The target is a MafI family immunity protein from an unclassified Streptomyces.

Target sequence: MTVRLWNQTCDHLDAARAQLTGLPDIDLSATMEFLEHNELGLAFDCLVDLGDDLDLPLSFWQHLDRAAREMRLYSDALHKPHLTAADFCRHQLSAASERE

Starting minibinder sequence: MIEELAKEYEEVKKELLKLPKRPGLFQALIEAMEEAIEYGLEDLVKELIEVSKEIIENKGEVTREIVIKAYRLREKVFKEAAKLAGIEYESFSQ

Computed backbone of the complex, before any changes:
């Protein structure tokens, strides 16, 4: 993964995180820790988990989908621990697309 | 012995599934414990059970430290399992 692609992925994850800022009962401290330490796969997992129960706009899932594509999280062979979160993100993206 | 840990896992899984809605964290812990049991990673099974019991004792409430520990343990399980399976694991931690 190139330096430019890492920066783009981090920007997408941070944009998704920003859409959760200020929401009641949402604790972003673990997500912020993972982003701060460049643990982008774990940050992705956290954001999907936090968004699971929320009615979030299409743009939230679009940012996560872009990050997942850039990190190749939809590939079984390389990124098994993130596949459940990635599959959920893909389903949420489809559902949000149909609503908007 | 892994068999005793697997029995303890089944009880912990039942308790986790009683907690409010299927949050991604609890599912991630269950998957990690199943993977660790499959590959005989006894020490990691024990650590995951301990984290899960702490969450259950707090009725599903988690601290920042518990969340970070749970996700890092899960990644460690999949890294070790991939090594045992002869599969390259790609980490997005730098």
């Amino acid at each position: 993964m190139t330096v430019r692609l890492w920066n783009q992925t981090c920007d997408h994850l941070d944009a998704a995180r920003a859409q959760l800022t200020g929401l009641p009962d949402i604790d972003l401290s673990a997500t912020m820790e993972f982003l701060e330490h460049n643990e982008l796969g774990l940050a992705f997992d956290c954001l999907v988990d936090l968004g699971d129960d929320l009615d979030l706009p299409l743009s939230f899932w679009q940012h996560l989908d872009r990050a997942a594509r850039e990190m190749r999280l939809y590939s079984d062979a390389l990124h098994k621990p993130h596949l459940t979160a990635a599959d959920f993100c893909r389903h949420q993206l489809s559902a949000a697309s149909e609503r908007e | 012995m892994i068999e005793e840990l697997a029995k303890e896992y089944e009880e912990v899984k039942k308790e986790l599934l009683k907690l409010p809605k299927r949050p991604g964290l609890f599912q991630a812990l269950i998957e990690a414990m199943e993977e660790a049991i499959e590959y005989g990673l006894e020490d990691l099974v024990k650590e995951l059970i301990e984290v899960s019991k702490e969450i259950i004792e707090n009725k599903g409430e988690v601290t920042r430290e518990i969340v970070i520990k749970a996700y890092r343990l899960r990644e460690k399980v999949f890294k070790e399992a991939a090594k045992l399976a002869g599969i390259e694991y790609e980490s997005f931690s730098q």

Nothing here rests on a binding experiment; every structure and every effect is predicted.

If the starting binder is given R72Q, it will likely bind the target worse. Binder R72, in helix 4, forms salt bridges with target E33 and E39. Glutamine can donate hydrogen bonds but has no charge to offer these carboxylates, which may be why the variant cannot be placed reliably on the target. The starting binder remains the current lead.

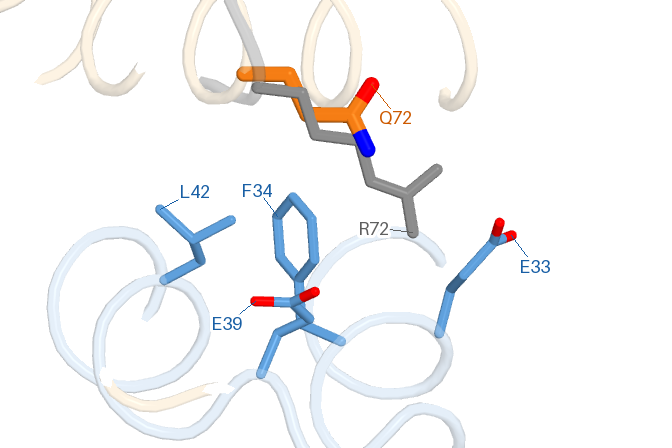
R72Q near target E33, F34, E39 and L42, with the old side chain in gray, the new one in orange and target residues in blue. The close-ups each come from a single predicted structure, whose polar contacts are dashed; the discussion ignores those that don't recur across predictions.

Binding after R72I is predicted to be weaker. Isoleucine puts a short, greasy side chain where arginine paired with target E33 and E39, and the binding mode is again uncertain. With polar and nonpolar replacements both falling short, the positive charge is probably what matters, and R72 stays.

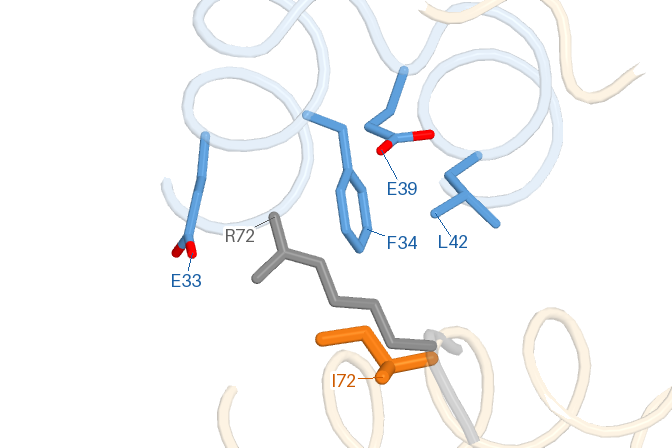
R72I near target E33, F34, E39 and L42.

Incorporating R74L is expected to reduce affinity. Binder R74, also in helix 4, donates a hydrogen bond to the backbone of target P81. A leucine side chain cannot do this, and no dependable complex emerges. The position seems to need a long polar side chain, so arginine is kept.

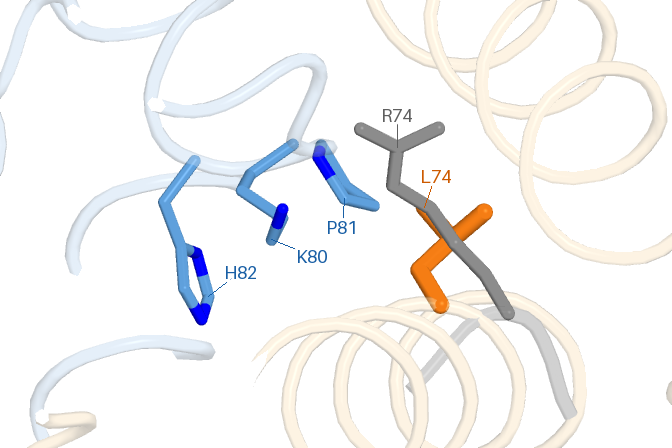
R74L near target K80, P81 and H82.

The R64V and F92G variant is modelled as a weaker binder than the current lead. Binder R64, in helix 4, rests against target S29. Binder F92, in the C-terminal tail, lies against target M1, M71, L73 and H79 while its backbone hydrogen bonds to that of target L40. Glycine removes the ring and probably loosens the tail, but with no reliable placement the blame cannot be divided. Both substitutions are dropped.

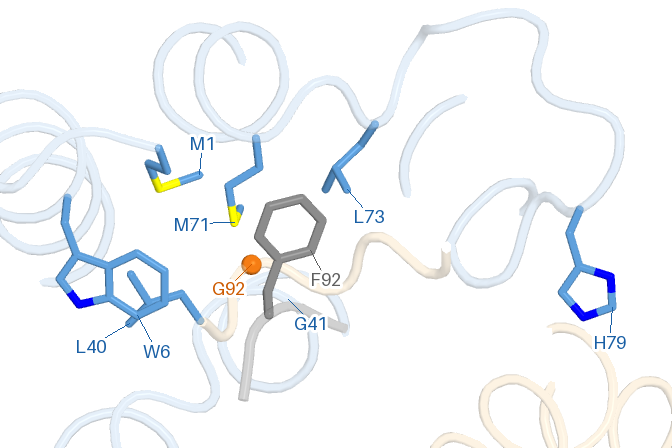
F92G with target M1, W6, L40, G41, M71, L73 and H79.

If the binder is given I68V and Q94N, it will likely bind the target better. At binder position 68 in helix 4, the smaller valine keeps isoleucine's contacts with target A30, E33 and F34. At the tip of the tail, Q94 lay against target W6, whereas N94 only grazes target N38.

Elsewhere, binder Y71, R74 and E75 gain hydrogen bonds to target D49, T84 and H82, respectively, while R74 releases the target's P81 backbone and binder E31 no longer nestles against target T84. Helix 4 may be seated more favorably, though neither substitution can be credited alone. This design becomes the current lead.

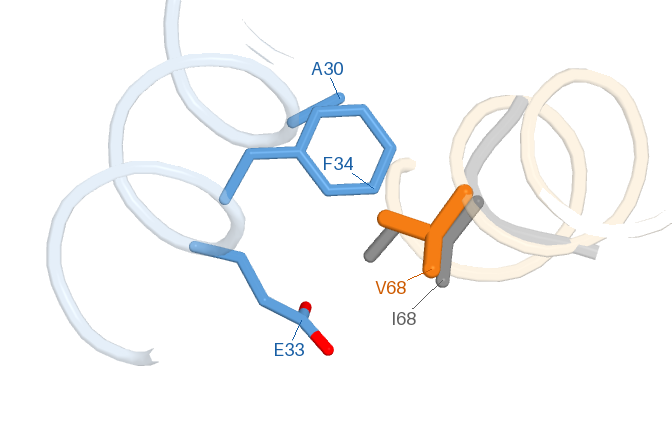
I68V against target A30, E33 and F34.

Binding after R22N is computed to be weaker. Binder R22, in the loop before helix 2, only brushes target L50, and asparagine makes no lasting contact. The bond from binder R74 to target T84 also disappears. The local contacts explain little, although a positive charge may help near the target's acidic D49 and D52. R22 is retained.

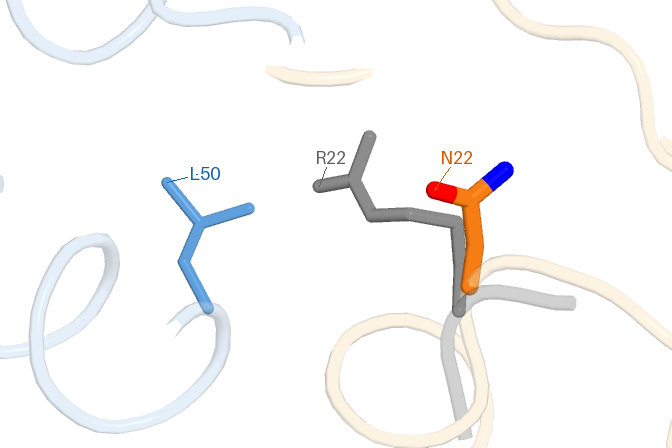
R22N beside target L50.

Incorporating E35A is predicted to reduce affinity. In the current lead, binder E35 in helix 2 hydrogen bonds to target H79, which alanine cannot do. Binder Y71, R74 and E75 also lose their bonds to target D49, T84 and H82, and R74 returns to target P81. The cost may come from this wider shift as much as from the missing carboxylate. E35 stays.

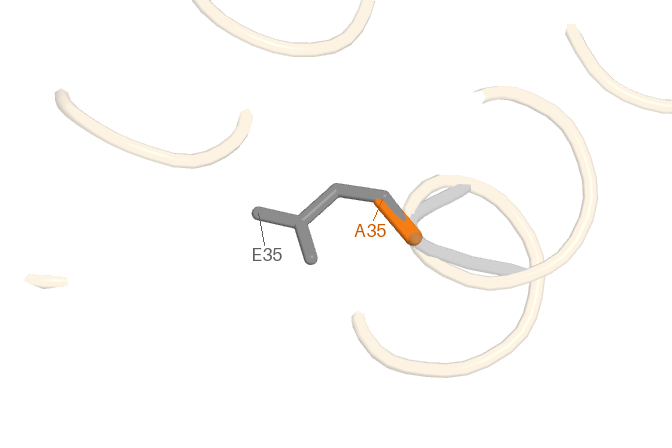
E35A, with the old binder overlaid on the new pose and no target residue near enough to be drawn.

The L25V and E75D variant is expected to be a weaker binder than the current lead. Binder position 25, in helix 2, skims target D49 with either side chain. Binder E75, in helix 4, lies against target L42 and hydrogen bonds to target H82, but aspartate, one methylene shorter, holds neither. The bonds from binder Y71 to target D49 and from binder R74 to target T84 go too. Lost reach at position 75 is the likelier cause, though it is not tested alone. Neither substitution is kept.

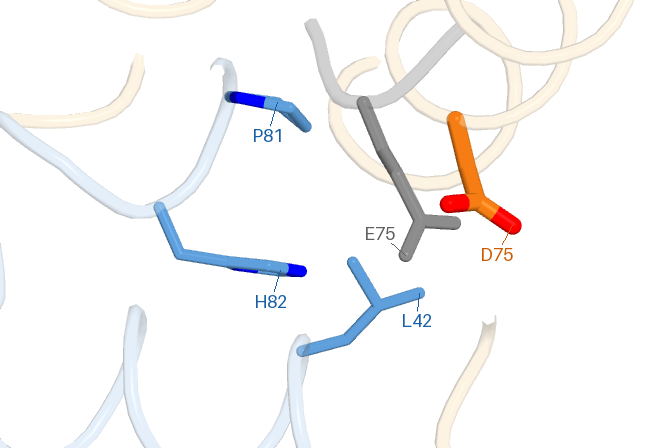
E75D near target L42, P81 and H82.

If the binder is given N94L, it will likely bind the target worse. Asparagine at the end of the binder's tail hardly meets target N38, while leucine settles against both N38 and target W6. However, the hydrogen bonds from binder Y71, R74 and E75 to target D49, T84 and H82 are lost. Extra contact at the tip apparently does not pay for a poorer fit along helix 4, and N94 remains.

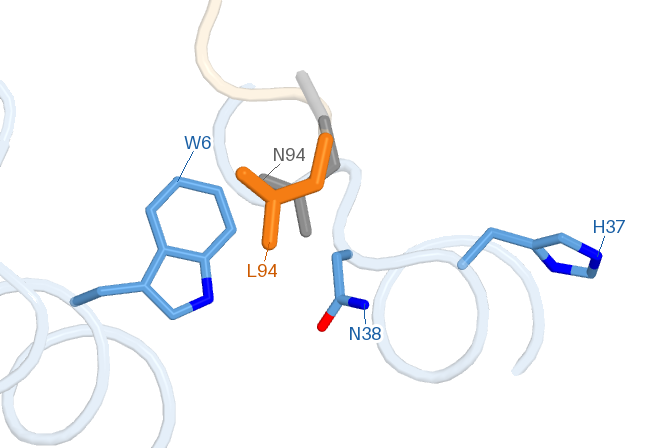
N94L near target W6, H37 and N38.

Binding after G24Y is modelled as weaker. Binder G24, near the start of helix 2, makes only glancing contact with target D49 and D52. Tyrosine spreads over target D45, D49, T84 and A85, but binder Y71 and R74 lose their bonds to target D49 and T84, and binder E75 ends up near the like charge of target E39. The large, rigid ring may fill this space at the cost of displacing the binder. It is not carried forward.

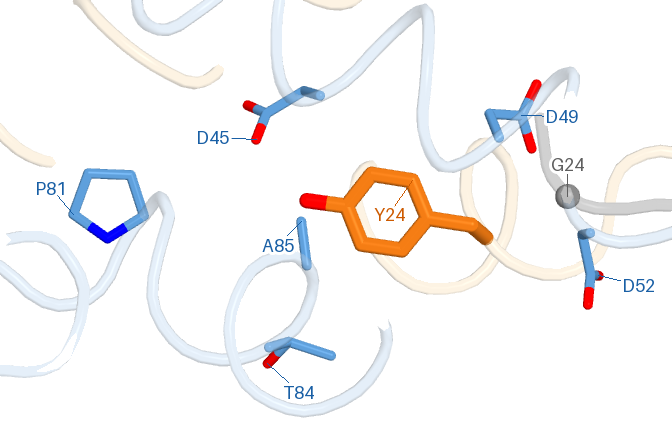
G24Y among target D45, D49, D52, P81, T84 and A85.

Incorporating Y39L is expected to reduce affinity. Binder Y39, in helix 2, leans on target H79 and hydrogen bonds to it. Leucine has neither ring nor hydroxyl and keeps no stable contact. Binder Y89 also lets go of target A77 and L78, and binder K79 leaves target P81, suggesting a looser hold on this target loop. The tyrosine stays.

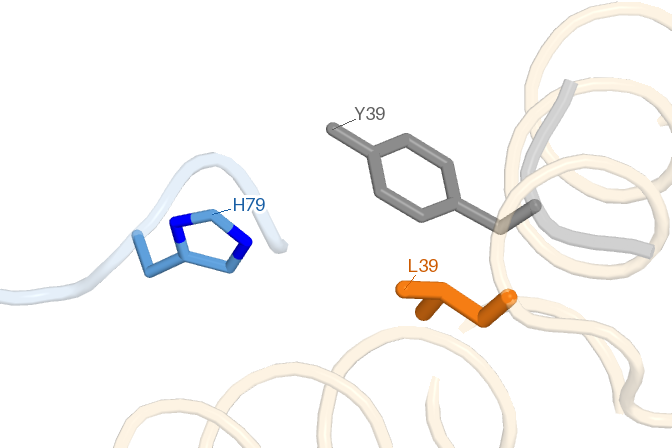
Y39L beside target H79.

The G24I variant is predicted to be a stronger binder than the current lead. Where glycine offered almost nothing, isoleucine fits among target D45, V48, D49, T84, A85 and F88, and its backbone hydrogen bonds to D49. Unlike tyrosine, it engages the nonpolar V48 and F88, so a compact aliphatic shape seems to suit this hollow between target helices.

Binder R22, P23 and Q27 also come to rest against target D49, D52 and T84, respectively. These gains apparently outweigh the loss of the contacts that binder E35 and Y39 made with target H79. This design is the new lead.

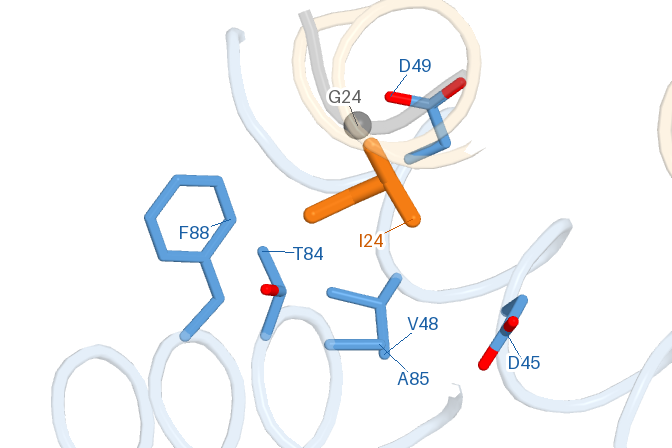
G24I among target D45, V48, D49, T84, A85 and F88, with the old binder overlaid on the new pose.

If the binder is given R64K, it will likely bind the target better. In the current lead, binder R64 lies against target S29 and A30 and forms a salt bridge with target E33. Lysine preserves all of this and also lays its chain along E33. The slimmer cation may fit more snugly, though so small a change in contacts is only a partial explanation. K64 joins the current lead.

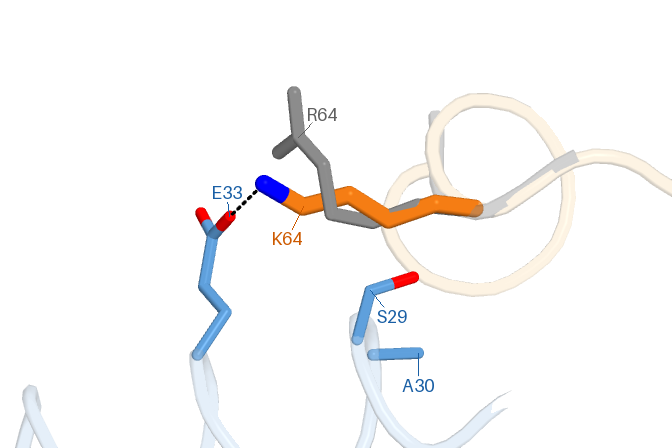
R64K against target S29, A30 and E33.

Binding after P23R and F92H is computed to be stronger. Binder P23, at the start of helix 2, simply touched target D52, and arginine adds a salt bridge to it. In the tail, H92 keeps phenylalanine's contacts with target M71 and L73 and its backbone bond to target L40. It adds a backbone bond to target G41 and a hydrogen bond to the backbone of M71, plausibly because histidine combines a flat ring with polar nitrogens.

Binder N94 also gains a backbone bond to target N38, while binder I24 slips off target T84. Either substitution could account for the gain, and both enter the current lead.

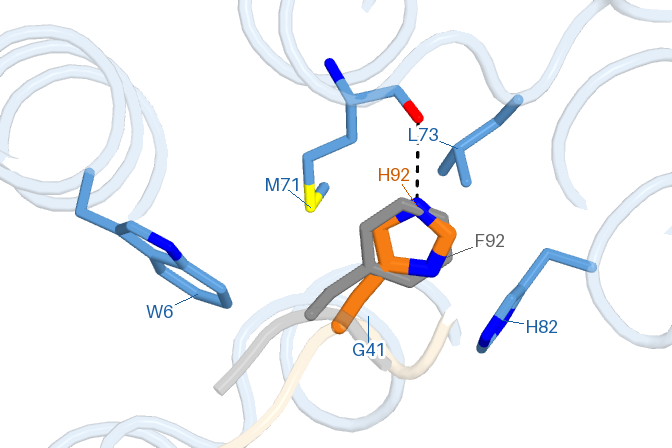
F92H with target W6, G41, M71, L73 and H82.

Incorporating R22N and V67K is predicted to reduce affinity. Binder R22 now forms a salt bridge with target D49, which asparagine barely reaches. Binder V67, in helix 4, sits against target A30, and lysine extends to target C46 as well but finds no charged partner. Both the lost ion pair and a charge on a nonpolar patch could be costly. The pair is dropped.

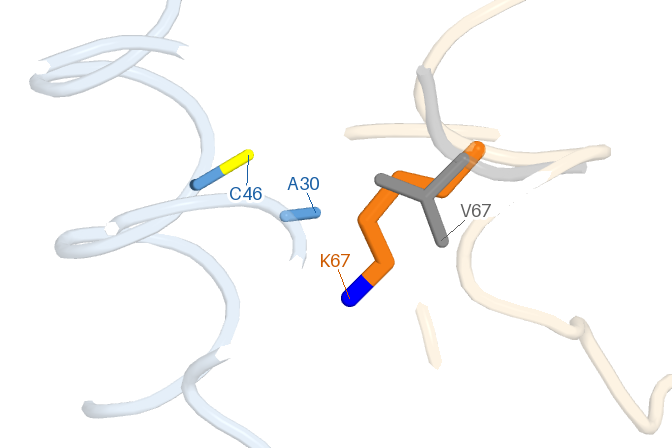
V67K near target A30 and C46.

The V68K and F78L variant is modelled as a weaker binder than the current lead. Binder K68 gives up valine's contact with target A30 and forms a salt bridge with target E33, while binder R72 loses its own bridge to E33, so the lysine may merely compete with it. Further along helix 4, binder F78 covers target H79 and P81, but leucine reaches only P81. Binder R74 loses its bond to target H82, and binder E75 leaves target L42 and nears the like-charged target E39. The two effects cannot be separated, and neither substitution is kept.

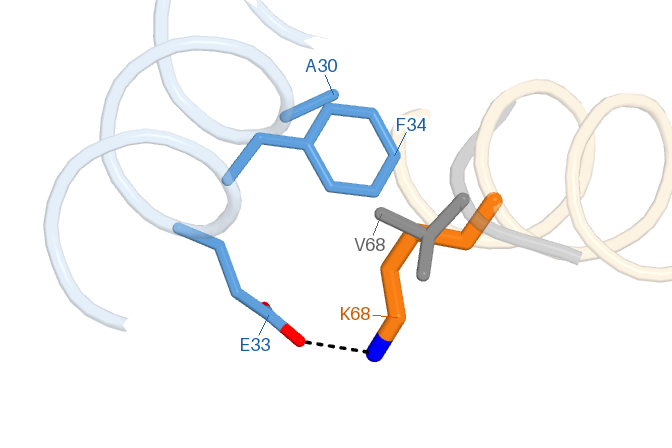
V68K near target A30, E33 and F34.

If the binder is given R23M, it will likely bind the target worse. Methionine is long and flexible like arginine but uncharged, and it trades the salt bridge to target D52 for faint contact with target D49 and D52. This single substitution supports the value of a positive charge at binder position 23, and R23 stays.

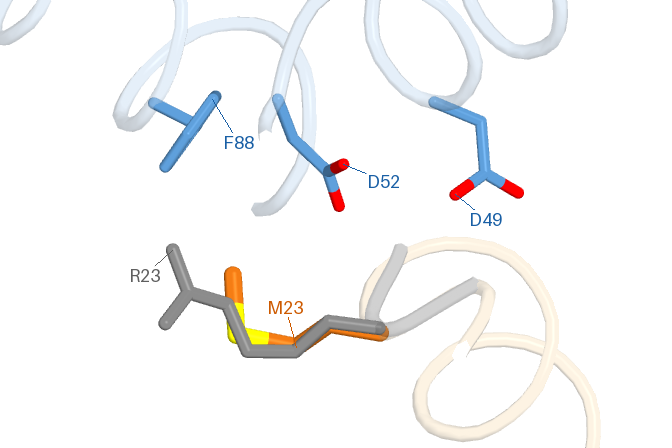
R23M near target D49, D52 and F88.

Binding after R22N and S52A is expected to be weaker. Asparagine again forfeits the salt bridge between binder R22 and target D49. Binder position 52, in helix 3, has no persistent target contact as serine or alanine. Since R22N also falls short alone in an earlier design, it is the likelier cause, although an effect of S52A on the binder's fold is possible. The current lead is unchanged.

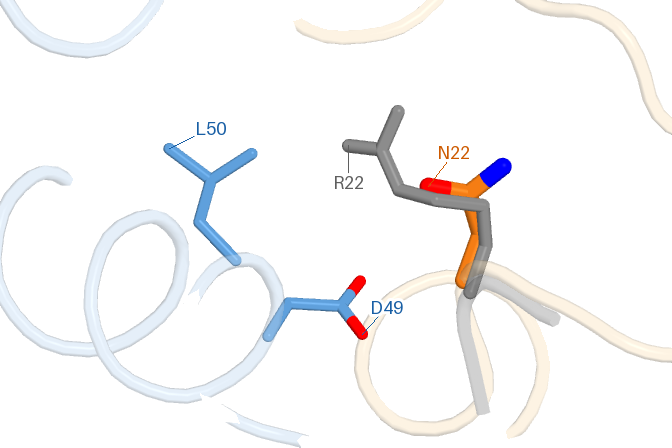
R22N near target D49 and L50.

Incorporating V67K and Y71F is predicted to reduce affinity sharply. Binder K67 again touches target A30 and C46. Binder Y71, in the middle of helix 4, lies against target F34, L42, D45 and C46, and phenylalanine keeps all but L42. Binder R74 loses its salt bridge to target D45 and its bond to target H82, and binder I24 leaves target V48. New links from binder K21 to target D53 and from the I24 backbone to target D52 do not compensate.

The drop is larger than when V67K accompanies R22N, which hints that the tyrosine hydroxyl matters, but Y71F is never tested alone. Both substitutions are discarded.

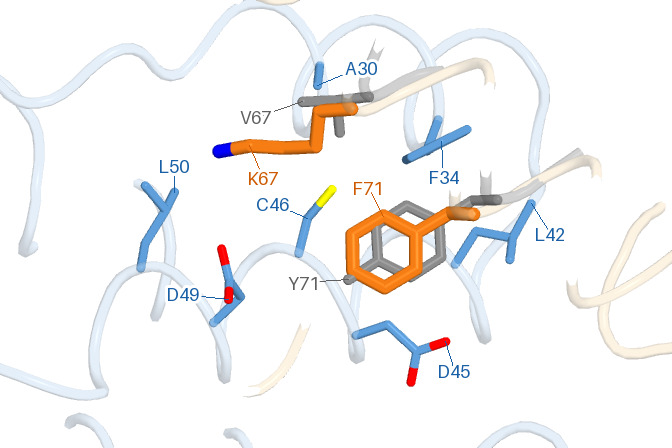
Y71F and V67K among target A30, F34, L42, D45, C46, D49 and L50.

The best design overall carries P23R, G24I, R64K, I68V, F92H and Q94N. It is predicted to bind far better than the starting binder, and its interface is modelled with confidence.

Final sequence: MIEELAKEYEEVKKELLKLPKRRILFQALIEAMEEAIEYGLEDLVKELIEVSKEIIENKGEVTKEIVVKAYRLREKVFKEAAKLAGIEYESHSN

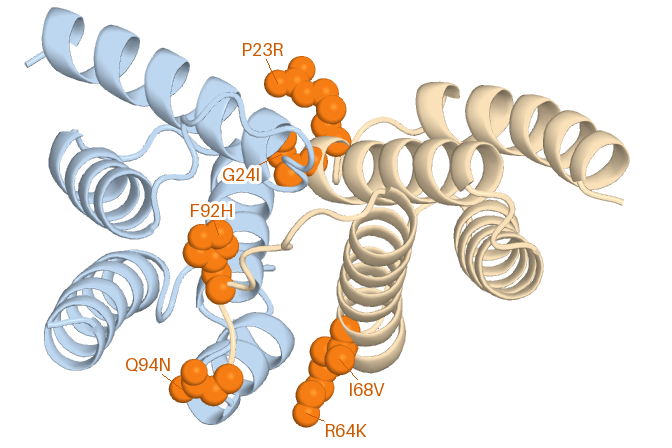
The final complex, with the target in pale blue, the binder in pale orange and side chains that differ from the start as orange spheres.

The predictions favor a binder that meets this target's acidic residues with long cations: binder R22 at target D49, R23 at D52, K64 at E33, R72 at E33 and E39, and R74 at D45, where it also bonds to target P81 and H82. Between these charges they favor well-sized, uncharged side chains. Binder I24 fills the hollow by target V48, A85 and F88, binder V67 and V68 cover target A30, and binder Y71 lies across target F34, L42 and C46.

Around the edges, the favored design keeps binder E75 long enough to reach target L42, and binder E35 and Y39 on the side facing target H79, with binder F78 over H79 and P81. Its tail uses the polar ring of H92 against target M71 and L73, and backbone bonds from H92 and N94 to target L40, G41 and N38.

The predictions argue against removing the charge at binder positions 22, 23, 72 or 74, placing tyrosine at 24, or putting leucine at 39 or 94. With less certainty, because they were tried only in pairs, they also disfavor lysine at 67 or 68, phenylalanine at 71, shorter side chains at 75 or 78, and glycine at 92. Added contact appears to help most when it leaves helix 4 well seated on the target.